# Mutating a nanobody against a Catenibacterium DNA-deoxyinosine glycosylase

The target is DNA-deoxyinosine glycosylase from an unclassified Catenibacterium.

Target sequence: MIEHPLEPIIDEQCEVLILGSFPSVKSRKISFYYGHPQNRFWKIIGTITQTDYETIEDKKKMLLEHHIAIWDIIHSCTITGSSDASIKDVVPNDIKTLIQGTNIKRIYCNGGTSLKLYKKYQEKETGIKAILLPSSSPANARYRLSDLVDIWKKKLTL

Starting nanobody, numbered sequentially along the chain: QVQLQESGGGLVQPGGSLRLSCAASGDISDFAIMGWYRQSPGKQRELVATIFIDDSTDHVYSVKGRFTISRENAKNAWYLQMNSLKPEDTGVYYCHAEDFEGADSWGQGTQVTVSS

Predicted complex (target, then binder):
Amino acid sequence: MIEHPLEPIIDEQCEVLILGSFPSVKSRKISFYYGHPQNRFWKIIGTITQTDYETIEDKKKMLLEHHIAIWDIIHSCTITGSSDASIKDVVPNDIKTLIQGTNIKRIYCNGGTSLKLYKKYQEKETGIKAILLPSSSPANARYRLSDLVDIWKKKLTL
Amino acid sequence: QVQLQESGGGLVQPGGSLRLSCAASGDISDFAIMGWYRQSPGKQRELVATIFIDDSTDHVYSVKGRFTISRENAKNAWYLQMNSLKPEDTGVYYCHAEDFEGADSWGQGTQVTVSS
């Protein structure tokens, strides 16, 4: 049983929430979101917003200045490595409570596993249907960075 | 392993239309993302259009307004309606699907030839 080690990045001005399933081994090791060097999340957001993201502080600033919150669906689970297929014994985070007091009206799921978990544990509680984003993970090799940027930009409508 | 089979390719004059079909051997509700790629002679395979499980769609700029992706769960199939075809649309068209764990399935491809 592994617990989610990261605090959400959020403030009351956030309008959009982007959710993953559970942080990867590498993200847990460095104690920050999307920490795998080949994960394209930060490059995608930086390109869409035309904002620097060199440091952890830059990344947090980039998100909050553009009213973007991030977290993950799972609070604790049993998982082998970073394999989404191995996830079981899920205790979900409380997304409904997280978004209270914010301007969040749109929720996005980074990848298919995240969407499946959101529908199972969160959709009824929040009353918000989430929008699927093709995964920023390096495992999603069929999408070039430019493809992801185009799709994410259209879907996020920042 | 789900198998994908394309159909509907062929030879067409510029300005013509074709409808490609992708039939899946399994339930397409198990896919998070379904799509079409193409490979023109001498080029890399490139994305053309995507339909997501929530029925939202995306089309690359060069085909927007001319091509439309759609799906039919009851037939375990998705489609690419191609209108106003141009010679640069010539290539081998592949259907593609991604399940919720990120595993890919690909068809064998169908030839589309647009000749003047």

Every structure and binding outcome here is a computed prediction, with no laboratory measurement behind it.

## The binder's CDR loops

What happens when D54K in CDR2 is combined with E98F and E101N in CDR3? Predicted affinity decreases. The mutations trade acidic binder side chains for a basic, an aromatic and a neutral polar one. Neither this design nor the starting nanobody can be placed reliably on the target, so contacts offer no explanation.

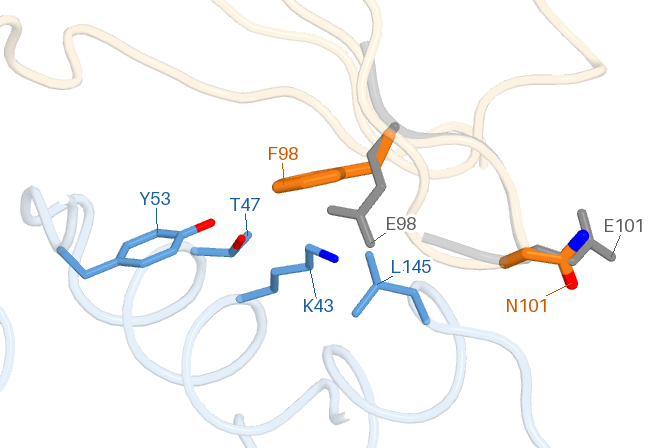
E98F and E101N near target Lys43, Thr47, Tyr53 and Leu145, with the old binder laid onto the new pose, old side chains in gray, new ones in orange and target residues in blue. Only one of the repeated predictions is pictured each time, with dashes for its possible hydrogen bonds; the text goes by what most predictions agree on, which may be fewer bonds.

How does the starting nanobody respond to F100L and D104P? It becomes a poorer predicted binder. CDR3 loses an aromatic ring and a negative charge and gains a backbone-restricting proline, while the binding mode stays uncertain.

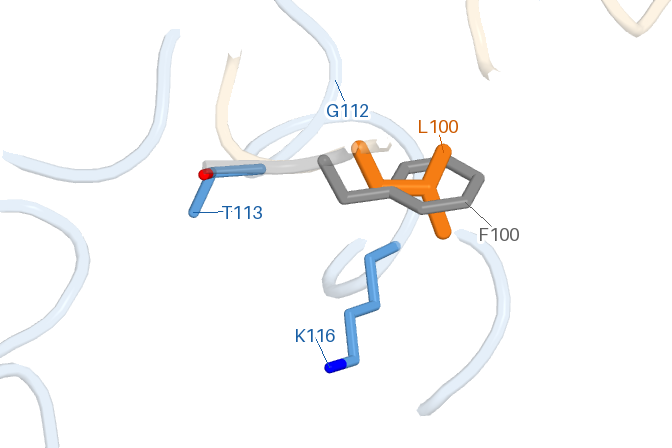
F100L beside target Gly112, Thr113 and Lys116.

What about F31I and A32V in CDR1, together with D104Y? The modelled interaction gets weaker. With no trustworthy pose, the effect of the branched CDR1 side chains cannot be separated from that of the new tyrosine.

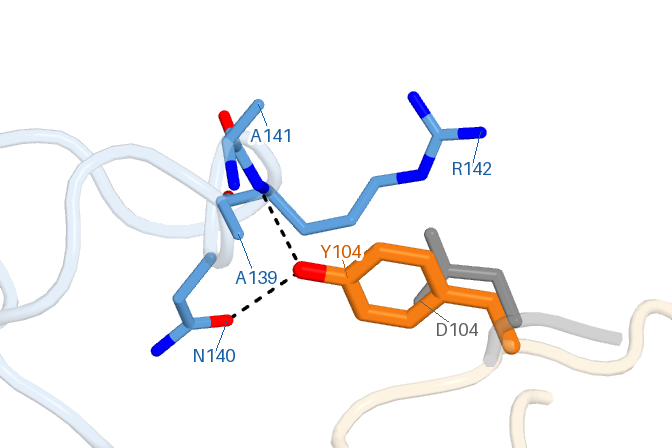
D104Y with target Ala139, Asn140, Ala141 and Arg142.

Do F52Y and T57I in CDR2 make a difference? They are expected to reduce affinity. One adds a hydroxyl to a ring and the other replaces a polar side chain with hydrocarbon, but where they sit on the target is unresolved.

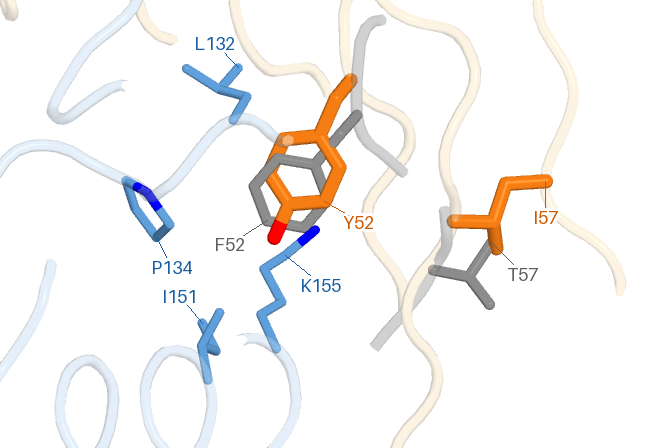
F52Y and T57I alongside target Leu132, Pro134, Ile151 and Lys155.

What does D54N do alone? Predicted affinity falls. Asparagine keeps roughly the shape of aspartate without its charge, and again there are no dependable contacts to interpret. The starting nanobody remains the running best.

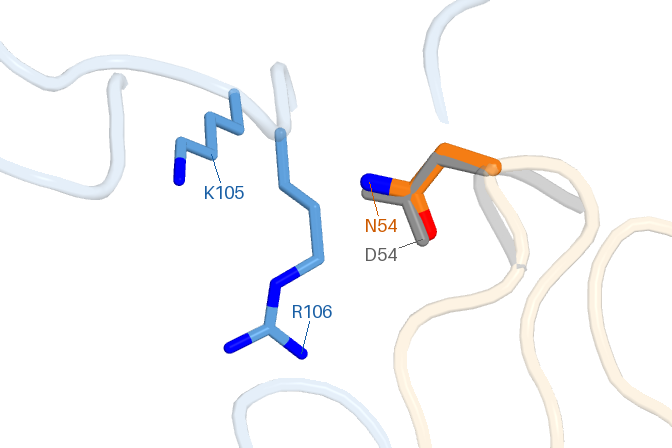
D54N near target Lys105 and Arg106, with the old binder laid onto the new pose.

What follows from pairing H96W with E101D in CDR3? The design is a far better predicted binder and becomes the running best. The nanobody now has a well-defined pose, in which its Trp96 rests against target Arg142 and Tyr143 and its Asp101 forms a salt bridge with target Lys116.

Tryptophan's broad ring suits the flat surfaces of arginine and tyrosine, so it plausibly anchors the loop. Because the mutations arrive together, though, neither can take sole credit.

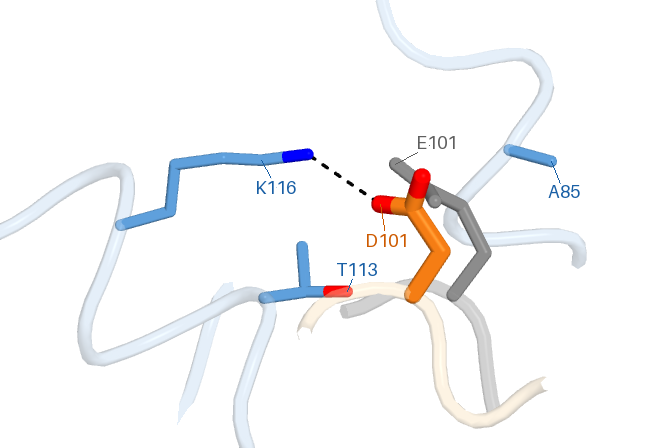
E101D with target Ala85, Thr113 and Lys116.

## CDR2 and the target's C-terminal helix

How does D58Y change things? The modelled interaction gets stronger, and the mutation is carried forward. Binder Asp58 touched target Ile151 and formed a salt bridge with Lys154. Tyr58 instead lies against target Asp150 and Ile151 and hydrogen bonds to Asp150. Elsewhere, a backbone hydrogen bond between binder Arg45 and target Arg144 disappears.

This helix carries acidic as well as basic residues. A neutral ring that covers surface and can donate a hydrogen bond probably suits it better than another negative charge.

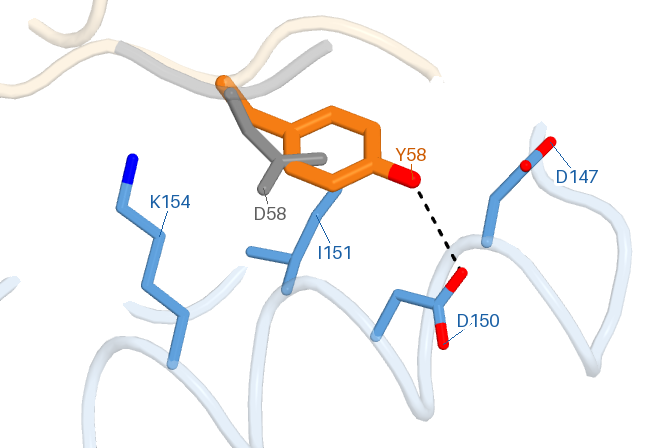
D58Y against target Asp147, Asp150, Ile151 and Lys154.

What if F52W in CDR2 comes with F100L in CDR3? Predicted affinity drops sharply, and both mutations are left behind. In the running best, binder Phe52 nestles among target Leu132, Pro134, Ile151 and Lys155. Binder Phe100 leans on target Gly112 and Lys116 while its backbone hydrogen bonds to Thr113.

The new design has no reliable pose. Tryptophan may fit the first site badly, or leucine may cover the second less well, but the pair cannot tell us which.

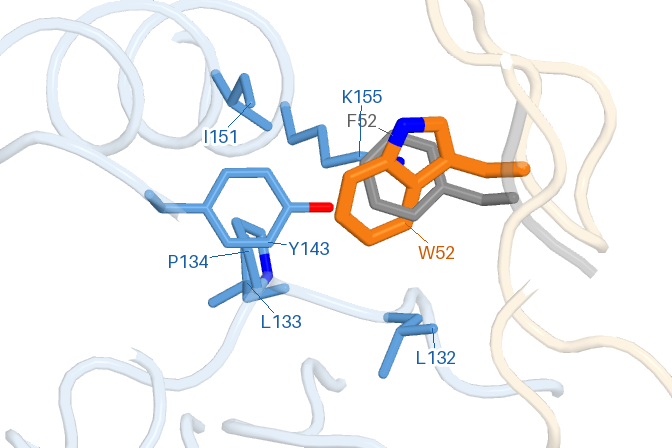
F52W among target Leu132, Leu133, Pro134, Tyr143, Ile151 and Lys155.

And S56I on its own? It is expected to reduce affinity, so the serine stays. Binder Ser56 hydrogen bonds to target Lys155, whereas isoleucine can only rest against it. A new salt bridge from binder Asp54 to that lysine apparently does not compensate, which suggests that a small polar side chain suits position 56.

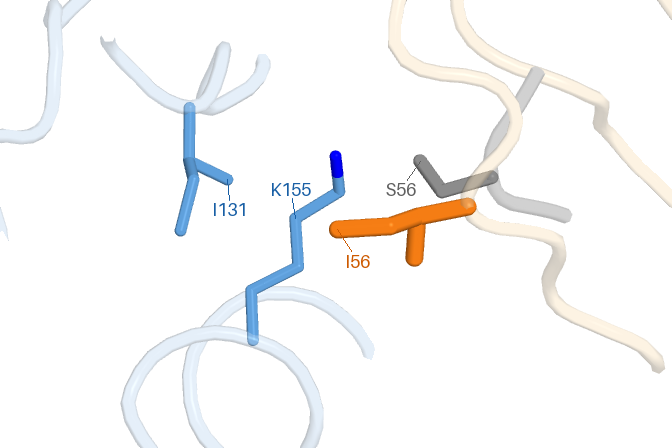
S56I next to target Ile131 and Lys155.

## CDR3 and the target loop around Arg142

What does G102I do in CDR3? It gives a poorer predicted binder and is not kept. Binder Gly102 makes a backbone hydrogen bond to target Arg142, which Ile102 exchanges for contact with Asn140. Binder Asp101 gains a hydrogen bond to target Thr113, while binder Ile33 loses touch with target Leu132. Glycine allows tight turns and close approach, so a bulky replacement may disturb how the loop sits.

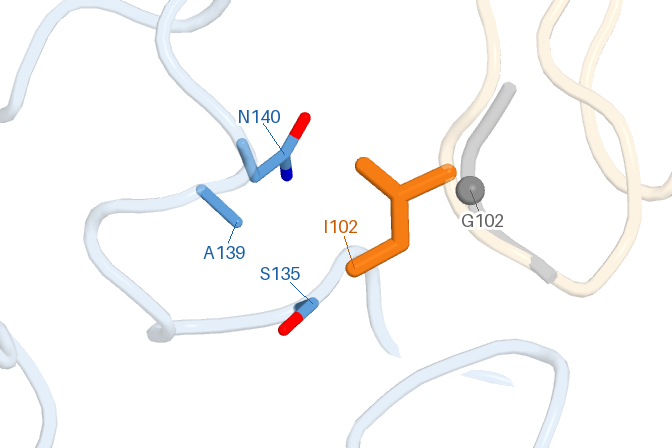
G102I with target Ser135, Ala139 and Asn140.

How do T50M, D101L and D104A fare together? Predicted affinity increases greatly, making this the running best. Binder Thr50 in CDR2 only grazed target Tyr143, but the longer Met50 presses against both Tyr143 and Ile151. Binder position 101 gives up its salt bridge to target Lys116, and the leucine settles against target Asp84 and Ala85. Binder position 104 loses its salt bridge to target Arg142, which the alanine merely brushes.

Other contacts shift too. Binder Glu98 now lies against target Tyr143 and hydrogen bonds to it, while binder Lys64 comes near the like-charged target Lys154. Binder Leu47, Phe52 and Thr57 lose their respective links to target Tyr143, Ile151 and Lys154. Better nonpolar packing may outweigh the lost salt bridges, which often contribute little when exposed to water, but each mutation's share is unknown.

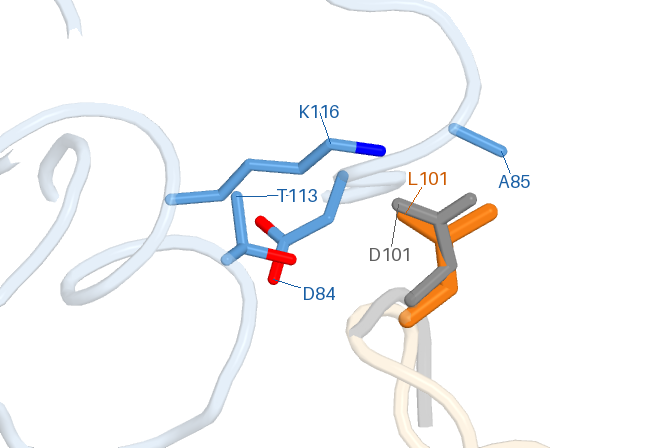
D101L with target Asp84, Ala85, Thr113 and Lys116.

## The aromatic residues of CDR2 and CDR3

What happens when Y58D and W96H restore the starting residues at those positions? The modelled interaction gets much weaker, and the running best stands. Binder Tyr58 had covered target Asp150, Ile151 and Lys154, and binder Trp96 had covered target Arg142 and Tyr143. Without them the pose becomes uncertain, so the binder's Met50, Leu101 and Ala104 seem unable to secure it by themselves.

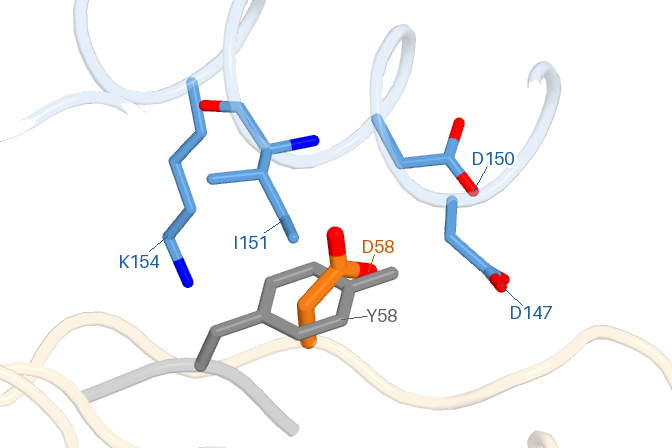
Y58D beside target Asp147, Asp150, Ile151 and Lys154.

What about D54N with Y58Q? This design is a far poorer predicted binder and is set aside. It can no longer be placed with confidence. Binder Asp54 had only skimmed target Ile131, whereas Tyr58 lay along the target helix and hydrogen bonded to its Asp150. Glutamine's lack of a ring is a plausible cause, although D54N was also unfavorable alone in the starting nanobody.

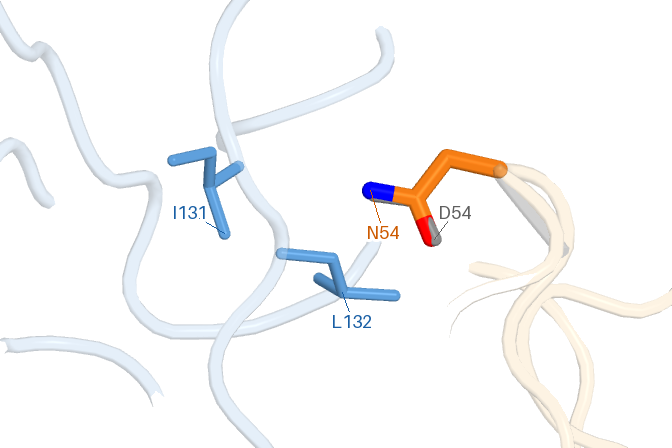
D54N near target Ile131 and Leu132, with the variant laid onto the earlier design's pose.

Where do F52L and A103Y lead? Predicted affinity decreases, and neither is retained. Binder Leu52 still meets target Leu132 and Pro134 but lacks phenylalanine's contact with Lys155. Binder Tyr103, like the alanine before it, hardly reaches target Arg142, and it adds only a glancing contact with Ala85.

Binder Asp54, Thr57 and Tyr58 gain polar links to target Lys155, Lys154 and Asp147 respectively, and binder Lys64 no longer sits near target Lys154. However, binder Ile33 comes away from target Leu132. Thinner packing around this hydrophobic patch may cost more than the polar gains return.

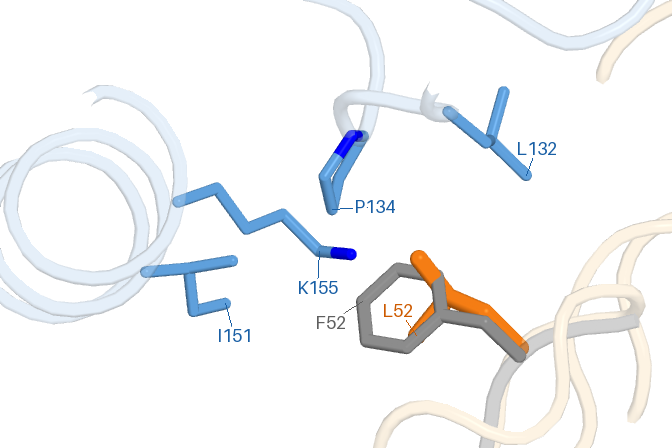
F52L with target Leu132, Pro134, Ile151 and Lys155.

What is the effect of F100E with G102L? The pair is expected to reduce affinity substantially, so the running best is unchanged. Binder Glu100 keeps the phenylalanine's contacts with target Gly112, Thr113 and Lys116 and adds a salt bridge to Lys116. Binder Leu102 preserves the backbone hydrogen bond to target Arg142 and reaches Ser135, Ala139 and Asn140. Binder Glu98 stops resting against target Tyr143.

These contacts do not explain so large a drop. The cost of stripping water from glutamate, or strain from replacing glycine, could contribute.

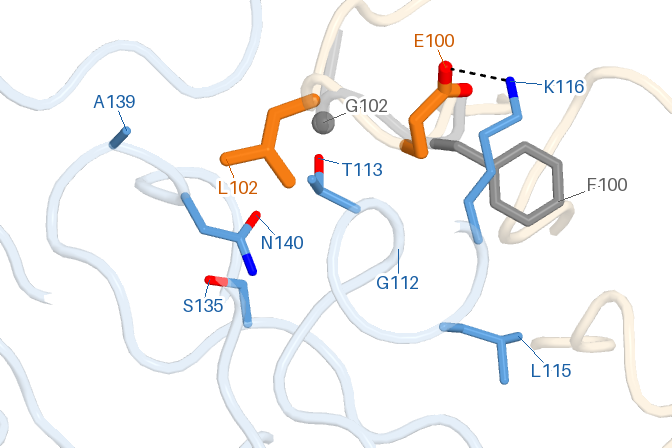
F100E and G102L with target Gly112, Thr113, Leu115, Lys116, Ser135, Ala139 and Asn140.

## The whole interface

The best design overall carries T50M, D58Y, H96W, E101L (by way of aspartate) and D104A. It is a far better predicted binder than the starting nanobody, with a confidently modelled interface.

Its sequence: QVQLQESGGGLVQPGGSLRLSCAASGDISDFAIMGWYRQSPGKQRELVAMIFIDDSTYHVYSVKGRFTISRENAKNAWYLQMNSLKPEDTGVYYCWAEDFLGAASWGQGTQVTVSS

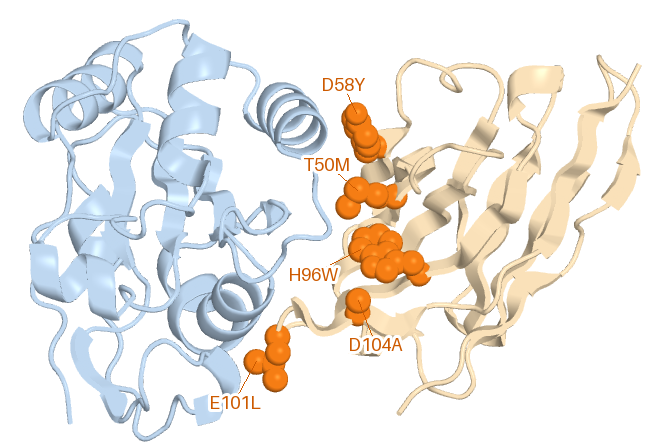
The final complex, with the target in pale blue, the binder in pale orange and side chains that differ from the start as orange spheres.

The predictions favor aromatic and nonpolar side chains supported by well-placed hydrogen bonds. Along the target's C-terminal helix, they favor tyrosine at binder position 58, against target Asp150, Ile151 and Lys154, and a small polar residue at 56, facing target Lys155. Single mutations support both choices, as well as glycine at binder position 102.

The remaining preferences rest on combined mutations and modelled contacts. Binder Phe52 and Ile33 cover target Leu132 and Pro134, and the flexible, nonpolar Met50 spans target Tyr143 and Ile151. Target Arg142 and Tyr143 are met by the binder's broad Trp96 ring and acidic Glu98. Further along CDR3, Phe100 sits on the target helix from Gly112 to Lys116, and Leu101 reaches target Asp84 and Ala85.

The predictions argue against bulk at binder position 102, a greasy residue at 56, and designs that replace the aromatics at 52, 58, 96 or 100. They also give little reason to chase salt bridges: on this target, designs can gain one while predicted affinity falls, or lose one while it rises.